# Side-chain substitutions in a minibinder against a Pseudidiomarina plasmid stabilization protein

A phenylalanine, flanked by arginines on a helical surface, is the most distinctive residue of this site on a plasmid stabilization protein from Pseudidiomarina. The site also takes in a short strand and a proline-rich loop.

Target sequence: MIFWEMDALQDRFEFYRFIHAENPIAAERADVHLVKAIQRLEQFPELGVKRPDLPGRFLVIPSLSLTVLYTHELKEAVTTVYILRAWHEKRHYPPPFKQPSANS

Starting minibinder, 66 residues: MSEAQRRKAERIIRDADSEALKEMFRRALARFARETRGWSPEVRRRELQRALDFMERLAEDARARR

Co-folded model of the target and the binder:
């Protein structure tokens, strides 16, 4: 099971908005990739690297320049993954919203 | 905002799993309205629909453990 903490939902929304300012279709594809990468943690909860300075593991998604902080637990033979944060490797603010072209 | 889009926004916010998530959605919609002033109505409506669909996915993922 996958649980999104509130901070992670906020991070995911900001990530979407950051890409959307440039290309709305790319923003959709990026969110789909993010969700798919996180879903693999249900099967492979130890894919991420353990960090001594953080409470859990971090998964790098290089194609998105995104790092996901998560924890996991096994309870009654069910793996539960808690998504705590997701931040962009380069934290430069996006440009203001630009009106996208009518098609694309 | 079309009537259908308004109803969808209200449903997404009503059904959101926490007050924090509701507030995030309200702020996001308000920001969208401000930052897209002056956009053509058709583009504004299309991009609002994308935003609502994304918010709906966020809300579903927040509830996924029911």
């Amino acid at each position: 099971m996958i649980f999104w903490e509130m901070d992670a939902l906020q991070d995911r929304f900001e990530f979407y908005r950051f890409i959307h300012a440039e290309n709305p279709i790319a923003a959709e594809r990026a969110d789909v990739h993010l969700v798919k990468a996180i879903q693999r943690l249900e099967q492979f909860p130890e894919l991420g690297v353990k960090r001594p300075d953080l409470p859990g593991r971090f998964l790098v998604i290089p194609s998105l320049s995104l790092t996901v902080l998560y924890t996991h637990e096994l309870k009654e033979a069910v793996t539960t993954v808690y998504i705590l944060r997701a931040w962009h490797e380069k934290r430069h603010y996006p440009p203001p919203f630009k009106q996208p072209s009518a098609n694309s | 905002m079309s009537e259908a889009q308004r109803r969808k926004a209200e449903r997404i916010i009503r059904d959101a799993d926490s007050e924090a998530l509701k507030e995030m959605f309200r702020r996001a919609l308000a920001r969208f309205a401000r930052e897209t002033r002056g956009w053509s109505p058709e583009v504004r409506r299309r991009e609002l629909q994308r935003a609502l669909d994304f918010m709906e996915r966020l809300a579903e993922d927040a509830r996924a453990r029911r």

Binder helix 2 runs along target M6, Q10, F13 and R17, while helix 3 crosses target R12, F13, Y16 and H20. The loop between them meets target K98 to P100. Each round makes a substitution in the incumbent, the best design so far. All structures, and all gains, losses and neutral effects, are computed rather than measured.

## Round 1: A51F

In this binder, A51F is not predicted to alter binding appreciably. The alanine, in helix 3, has no lasting contact with the target, whereas phenylalanine reaches the rings of target F13 and Y16. The contacts do not explain why this extra aromatic packing brings no benefit. A51 stays.

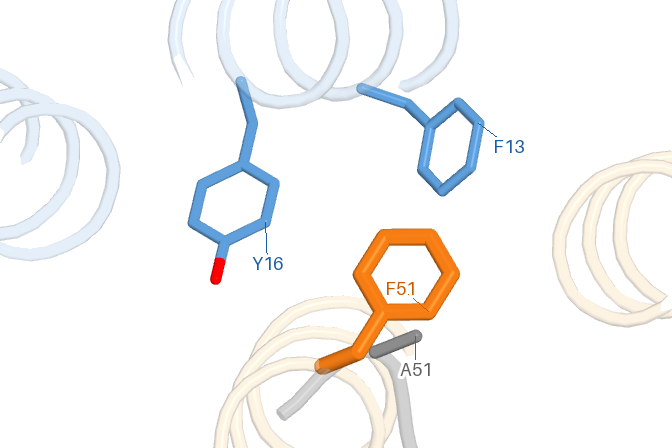
A51F beside target F13 and Y16, with the old side chain in gray, the new one in orange and target residues in blue. Each close-up shows one of several predicted models, with close polar atoms joined by dashes; only those that persist from model to model count as bonds in the text.

## Round 2: V43W

Next to the incumbent, the V43W variant is predicted to bind the target worse. Valine, early in helix 3, rests against target Q99 and P100, but tryptophan finds no stable partner. The indole is probably too large to sit against this loop as the compact valine does, and V43 is retained.

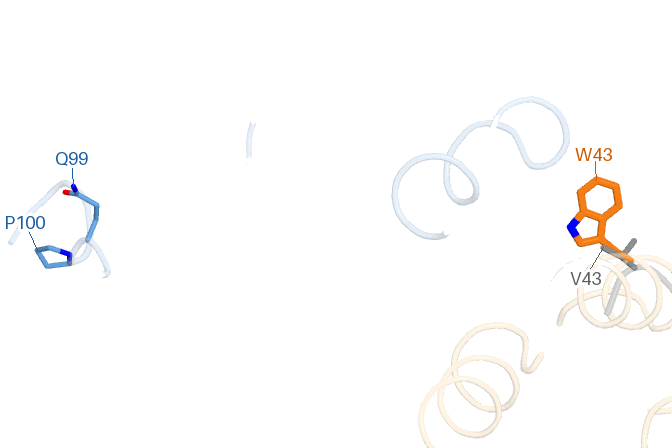
V43W with target Q99 and P100.

## Round 3: R65A

Computed affinity following R65A turns out essentially unchanged. At the end of helix 3, arginine lies against target M1 and F3, and alanine keeps only the F3 contact. The long side chain and its charge therefore seem to contribute little. The starting design remains the incumbent.

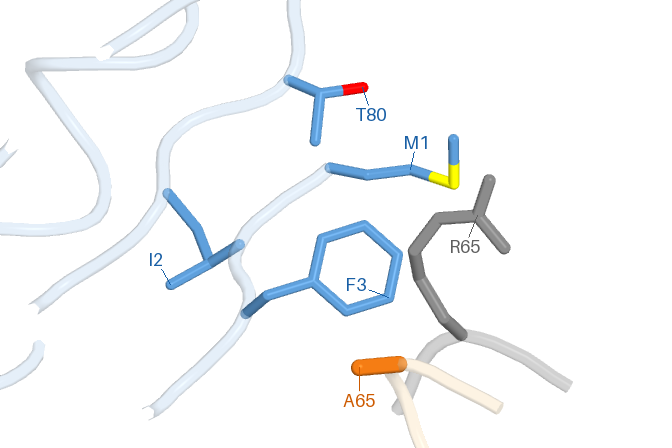
R65A with target M1, I2, F3 and T80.

## Round 4: A28E

In this binder, A28E boosts predicted binding. Alanine at this helix 2 position touches target F13. Glutamate preserves that contact and adds a salt bridge to target R17. It plausibly suits the spot because its methylene groups can lie beside the ring while its carboxylate meets the neighboring positive charge. A28E is carried forward.

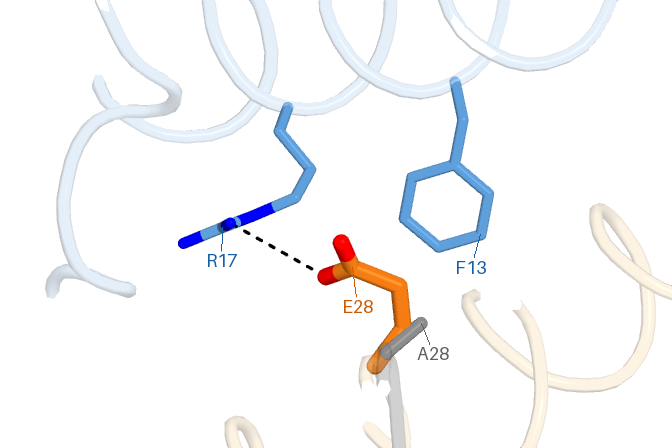
A28E with target F13 and R17.

## Round 5: L21S

Next to the incumbent, the L21S variant binds worse in the model. Leucine in helix 2 nestles against target M6, whereas serine only grazes M6 and L9. Binder M24 also trades its contact with target F13 for one with L9. A small polar side chain probably leaves this hydrophobic patch poorly covered, and L21 is kept.

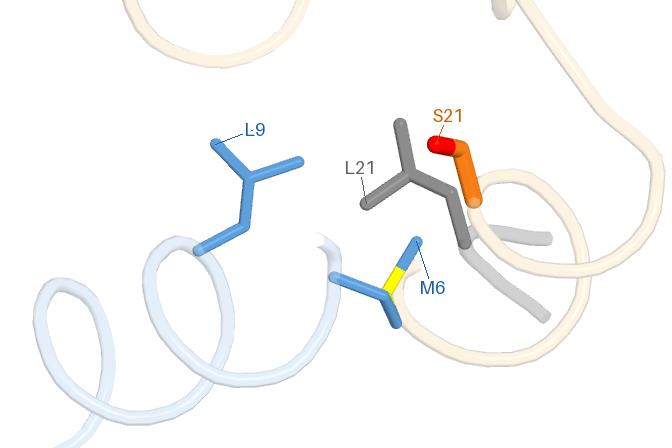
L21S with target M6 and L9.

## Round 6: L58I

Predicted affinity following L58I is about the same. Leucine in helix 3 contacts target R12 and F13, while isoleucine contacts L9 and R12. Moving the side-chain branch exchanges one hydrophobic partner for another, and the gain may offset the loss. The incumbent keeps L58.

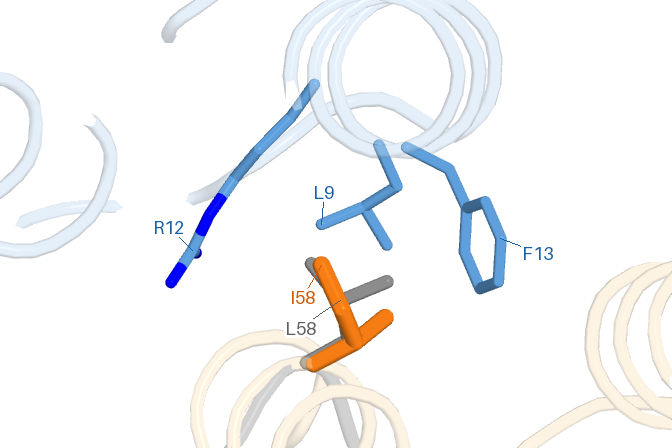
L58I with target L9, R12 and F13.

## Round 7: E47R

In this binder, E47R is predicted to strengthen binding. The helix 3 glutamate hydrogen-bonds to target H20 and touches P24 and P100. Arginine lies along target H20 and P24, hydrogen-bonds to the backbone of H20 and A21, and also bonds to H20 through its own backbone. Elsewhere, the backbone of binder R50 gains a hydrogen bond to target Y16, while binder E35 loses its salt bridge to target R17 and binder V43 loses contact with target Q99.

Arginine is a long hydrogen-bond donor, well suited to the carbonyls exposed near the end of a helix, and these bonds may outweigh the losses. E47R joins A28E in the incumbent.

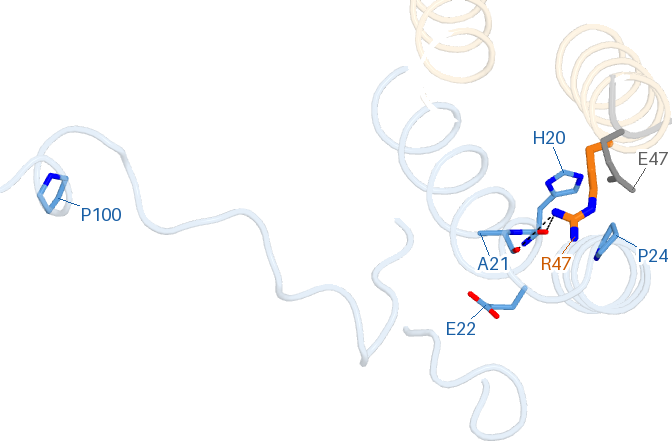
E47R with target H20, A21, E22, P24 and P100.

## Round 8: F54L

Next to the incumbent, the F54L variant is expected to bind far worse. Phenylalanine in the middle of helix 3 sits among target R12, F13, Y16 and D31. With leucine, the binder cannot be placed reliably on the target, so no new contacts can be assigned. The broad ring may be an anchor that a smaller aliphatic group cannot replace. F54 stays.

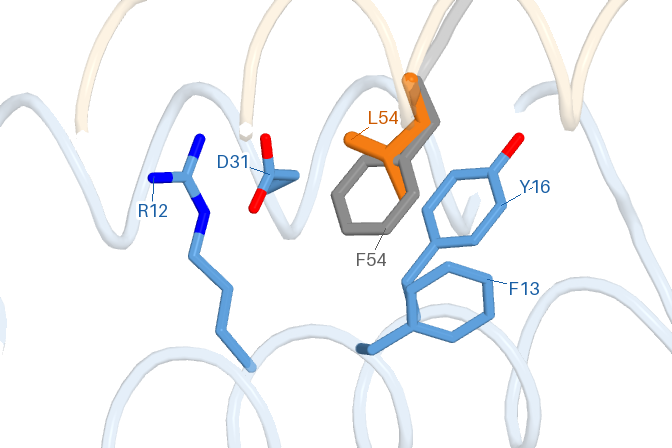
F54L with target R12, F13, Y16 and D31, the variant overlaid on the earlier design's pose.

## Round 9: D61W

Modelled affinity following D61W turns out far lower. Aspartate, late in helix 3, forms a salt bridge with target R12, and the tryptophan variant has no trustworthy bound arrangement. Loss of the charge pair, the bulk of the indole, or both could be responsible. D61 is retained.

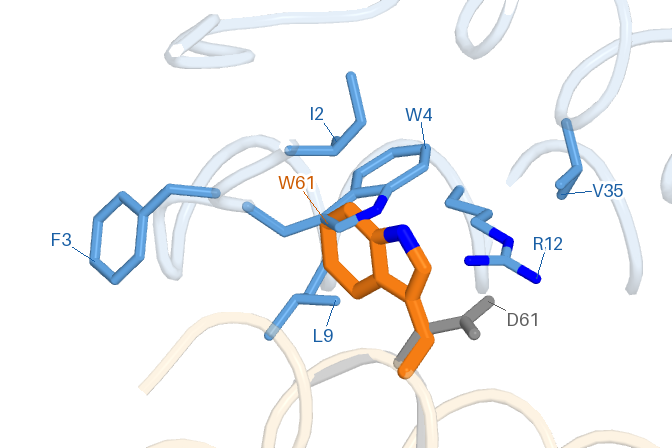
D61W, superimposed on the earlier design's pose, with target residues including F3, W4, L9 and R12.

## Round 10: L21I

In this binder, L21I makes little difference to predicted binding. Isoleucine meets target M6 from helix 2, as leucine does. Taken with the serine result, this suggests that the position needs hydrophobic bulk but tolerates different branching. The incumbent is unchanged.

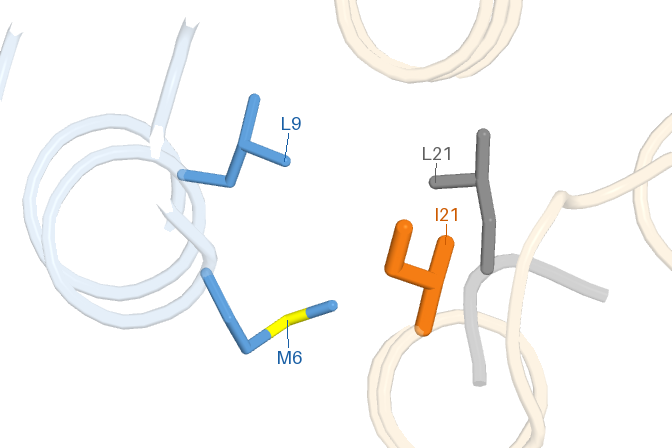
L21I with target M6 and L9.

## Round 11: E28A

Next to the incumbent, the E28A variant is computed to bind worse. Restoring alanine in helix 2 keeps the contact with target F13 but removes both the packing and the salt bridge with target R17. Binder F25 and M55 also lose touch with target F13. The reversal agrees with round 4 and suggests that the glutamate helps seat the surrounding residues. Binder E28 stays.

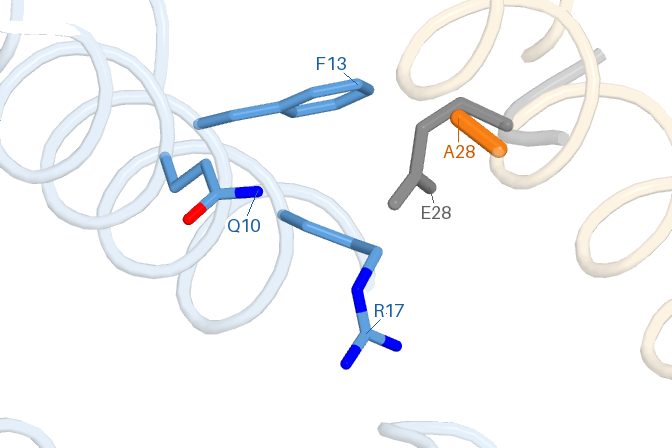
E28A with target Q10, F13 and R17.

## Round 12: M24Q

Predicted affinity following M24Q is much lower. Methionine in helix 2 spans target M6, Q10 and F13, and glutamine keeps Q10 and F13 but loses M6. The side chains are similar in length, so polarity is the likelier cause: an amide is costly to bury against a largely nonpolar surface. The substitution is dropped.

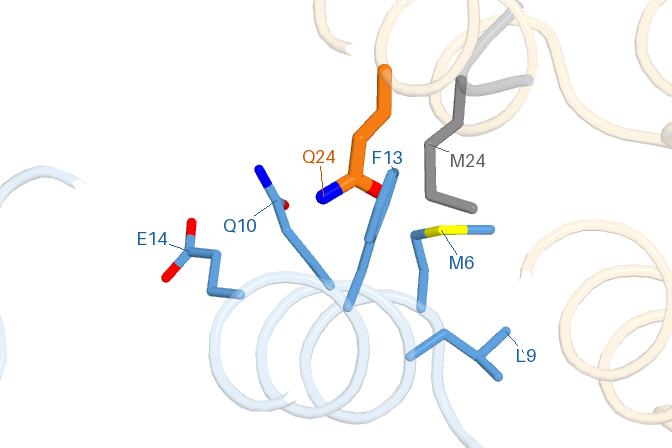
M24Q with target M6, L9, Q10, F13 and E14.

## Round 13: A62F

In this binder, A62F reduces modelled binding. Both alanine and phenylalanine touch target L9 from the end of helix 3, so the ring gains no new partner. Meanwhile, binder R57 loses its salt bridge to target D31, and binder L58 loses contact with target L9. The added bulk may nudge the helix away from the surface. A62 is kept.

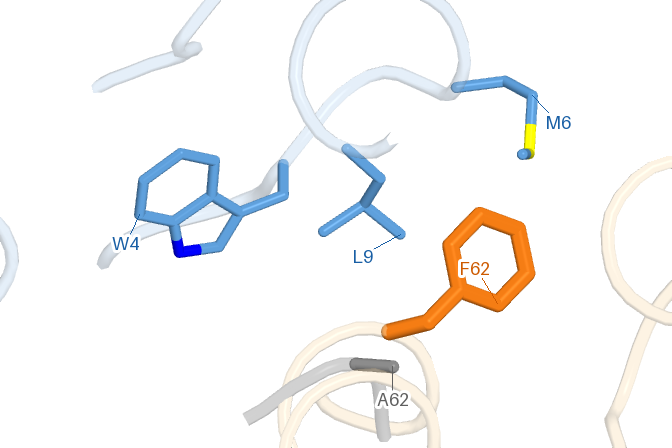
A62F with target W4, M6 and L9.

## Round 14: D61K

Next to the incumbent, the D61K variant is predicted to bind far worse. The salt bridge to target R12 disappears, and the binder adopts a different pose in which the lysine hydrogen-bonds to target Q10. Repulsion between lysine and R12 may contribute. Since tryptophan is also very costly here, loss of the acidic partner for R12 is the simplest shared explanation. D61 stays.

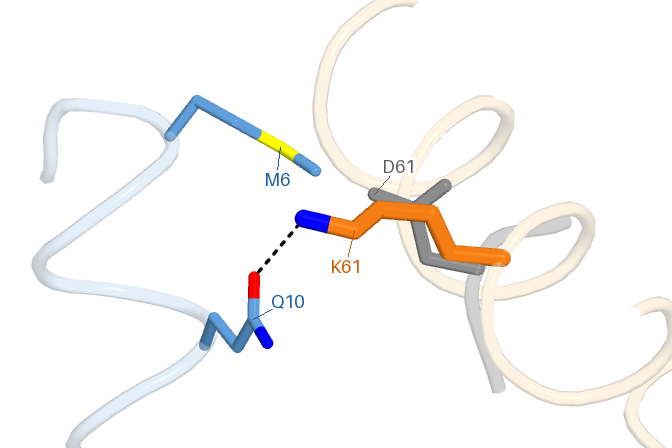
D61K with target M6 and Q10, the old binder overlaid on the new pose.

## Round 15: M24L

Computed affinity following M24L turns out higher. Leucine touches the same target residues as methionine, namely M6, Q10 and F13, so the contacts alone do not explain the gain. Being hydrophobic and less flexible, leucine may fill the space at a lower cost in ordering, a reading compatible with the penalty for polar, flexible glutamine. M24L is carried forward with A28E and E47R.

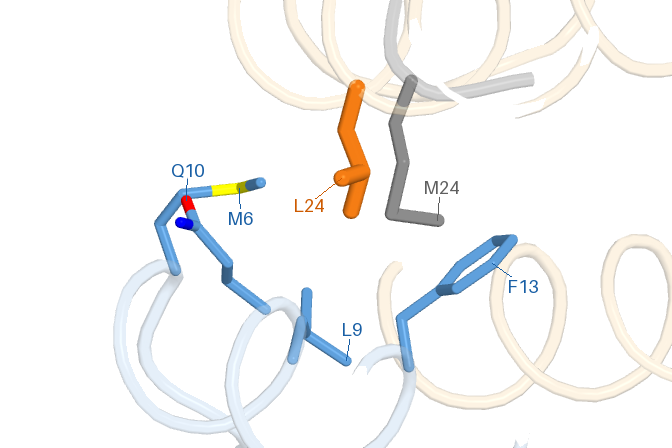
M24L with target M6, L9, Q10 and F13.

## Round 16: L58I

In this binder, L58I reduces predicted binding. Leucine now reaches target L9 as well as R12 and F13, so isoleucine gives up F13 without gaining a partner. Binder A62 loses target L9, and the backbone of binder R47 loses its hydrogen bond to target H20. The salt bridge to target E28 passes from binder R50 to R57.

The same substitution is neutral in round 6, before E47R and M24L, which suggests that its cost depends on how the rest of the interface is seated. L58 is retained.

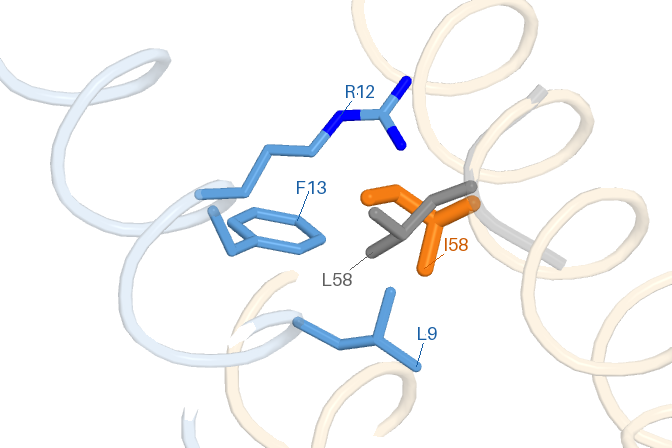
L58I beside target L9, R12 and F13.

## Round 17: F54L

Next to the incumbent, the F54L variant binds far worse in the model. Leucine keeps target F13 and Y16 but no longer reaches R12 or D31, and the binder shifts on the target. Binder F25 loses contact with target F13, binder R47 its backbone hydrogen bond to target H20, and binder R50 its salt bridge to target E28. Together with round 8, this suggests that the ring holds both helices in register. F54 stays.

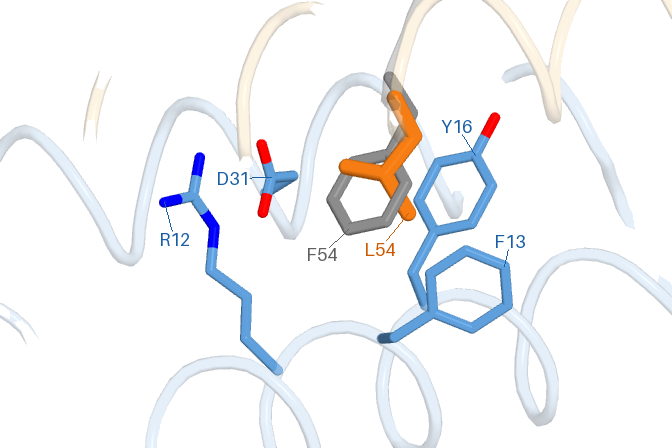
F54L beside target R12, F13, Y16 and D31.

## The final design

The best design overall is M24L/A28E/E47R. It is predicted to bind far better than the starting minibinder, and its interface is modelled with confidence.

Final sequence: MSEAQRRKAERIIRDADSEALKELFRRELARFARETRGWSPEVRRRRLQRALDFMERLAEDARARR

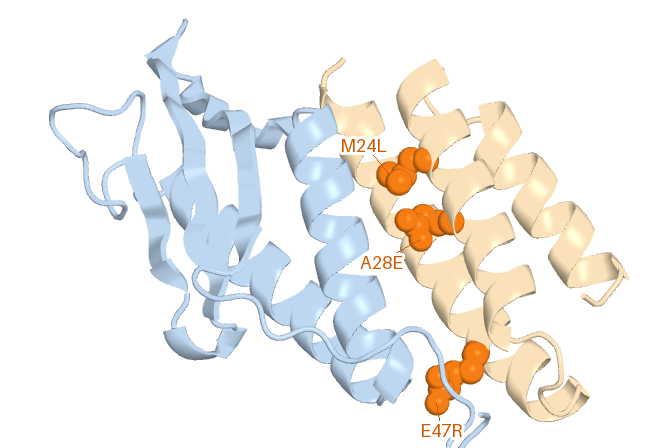
The whole final complex, with the target in pale blue, the binder in pale orange and side chains that differ from the start as orange spheres.

## What this target wants from a binder

The predictions favor a closely fitted hydrophobic core over target M6, L9, F13 and Y16. On the binder, this means phenylalanine at 54, leucine at 24 and 58, and either leucine or isoleucine at 21. Around that core they favor complementary polar groups: aspartate at binder position 61 for target R12, glutamate at 28 for target R17, and arginine at 47 for the target backbone around H20. Adding a ring at binder position 51 or trimming the side chain at 65 has little computed effect in the starting design, so a contact gained or lost need not change predicted affinity.

The predictions disfavor polar replacements at binder positions 21 and 24, large aromatics in place of the compact V43 and A62, and isoleucine at 58 in the final interface. The changes most to be avoided, given their large predicted losses, are exchanging the F54 ring for leucine, placing glutamine at 24, and removing the acidic side chain at 61.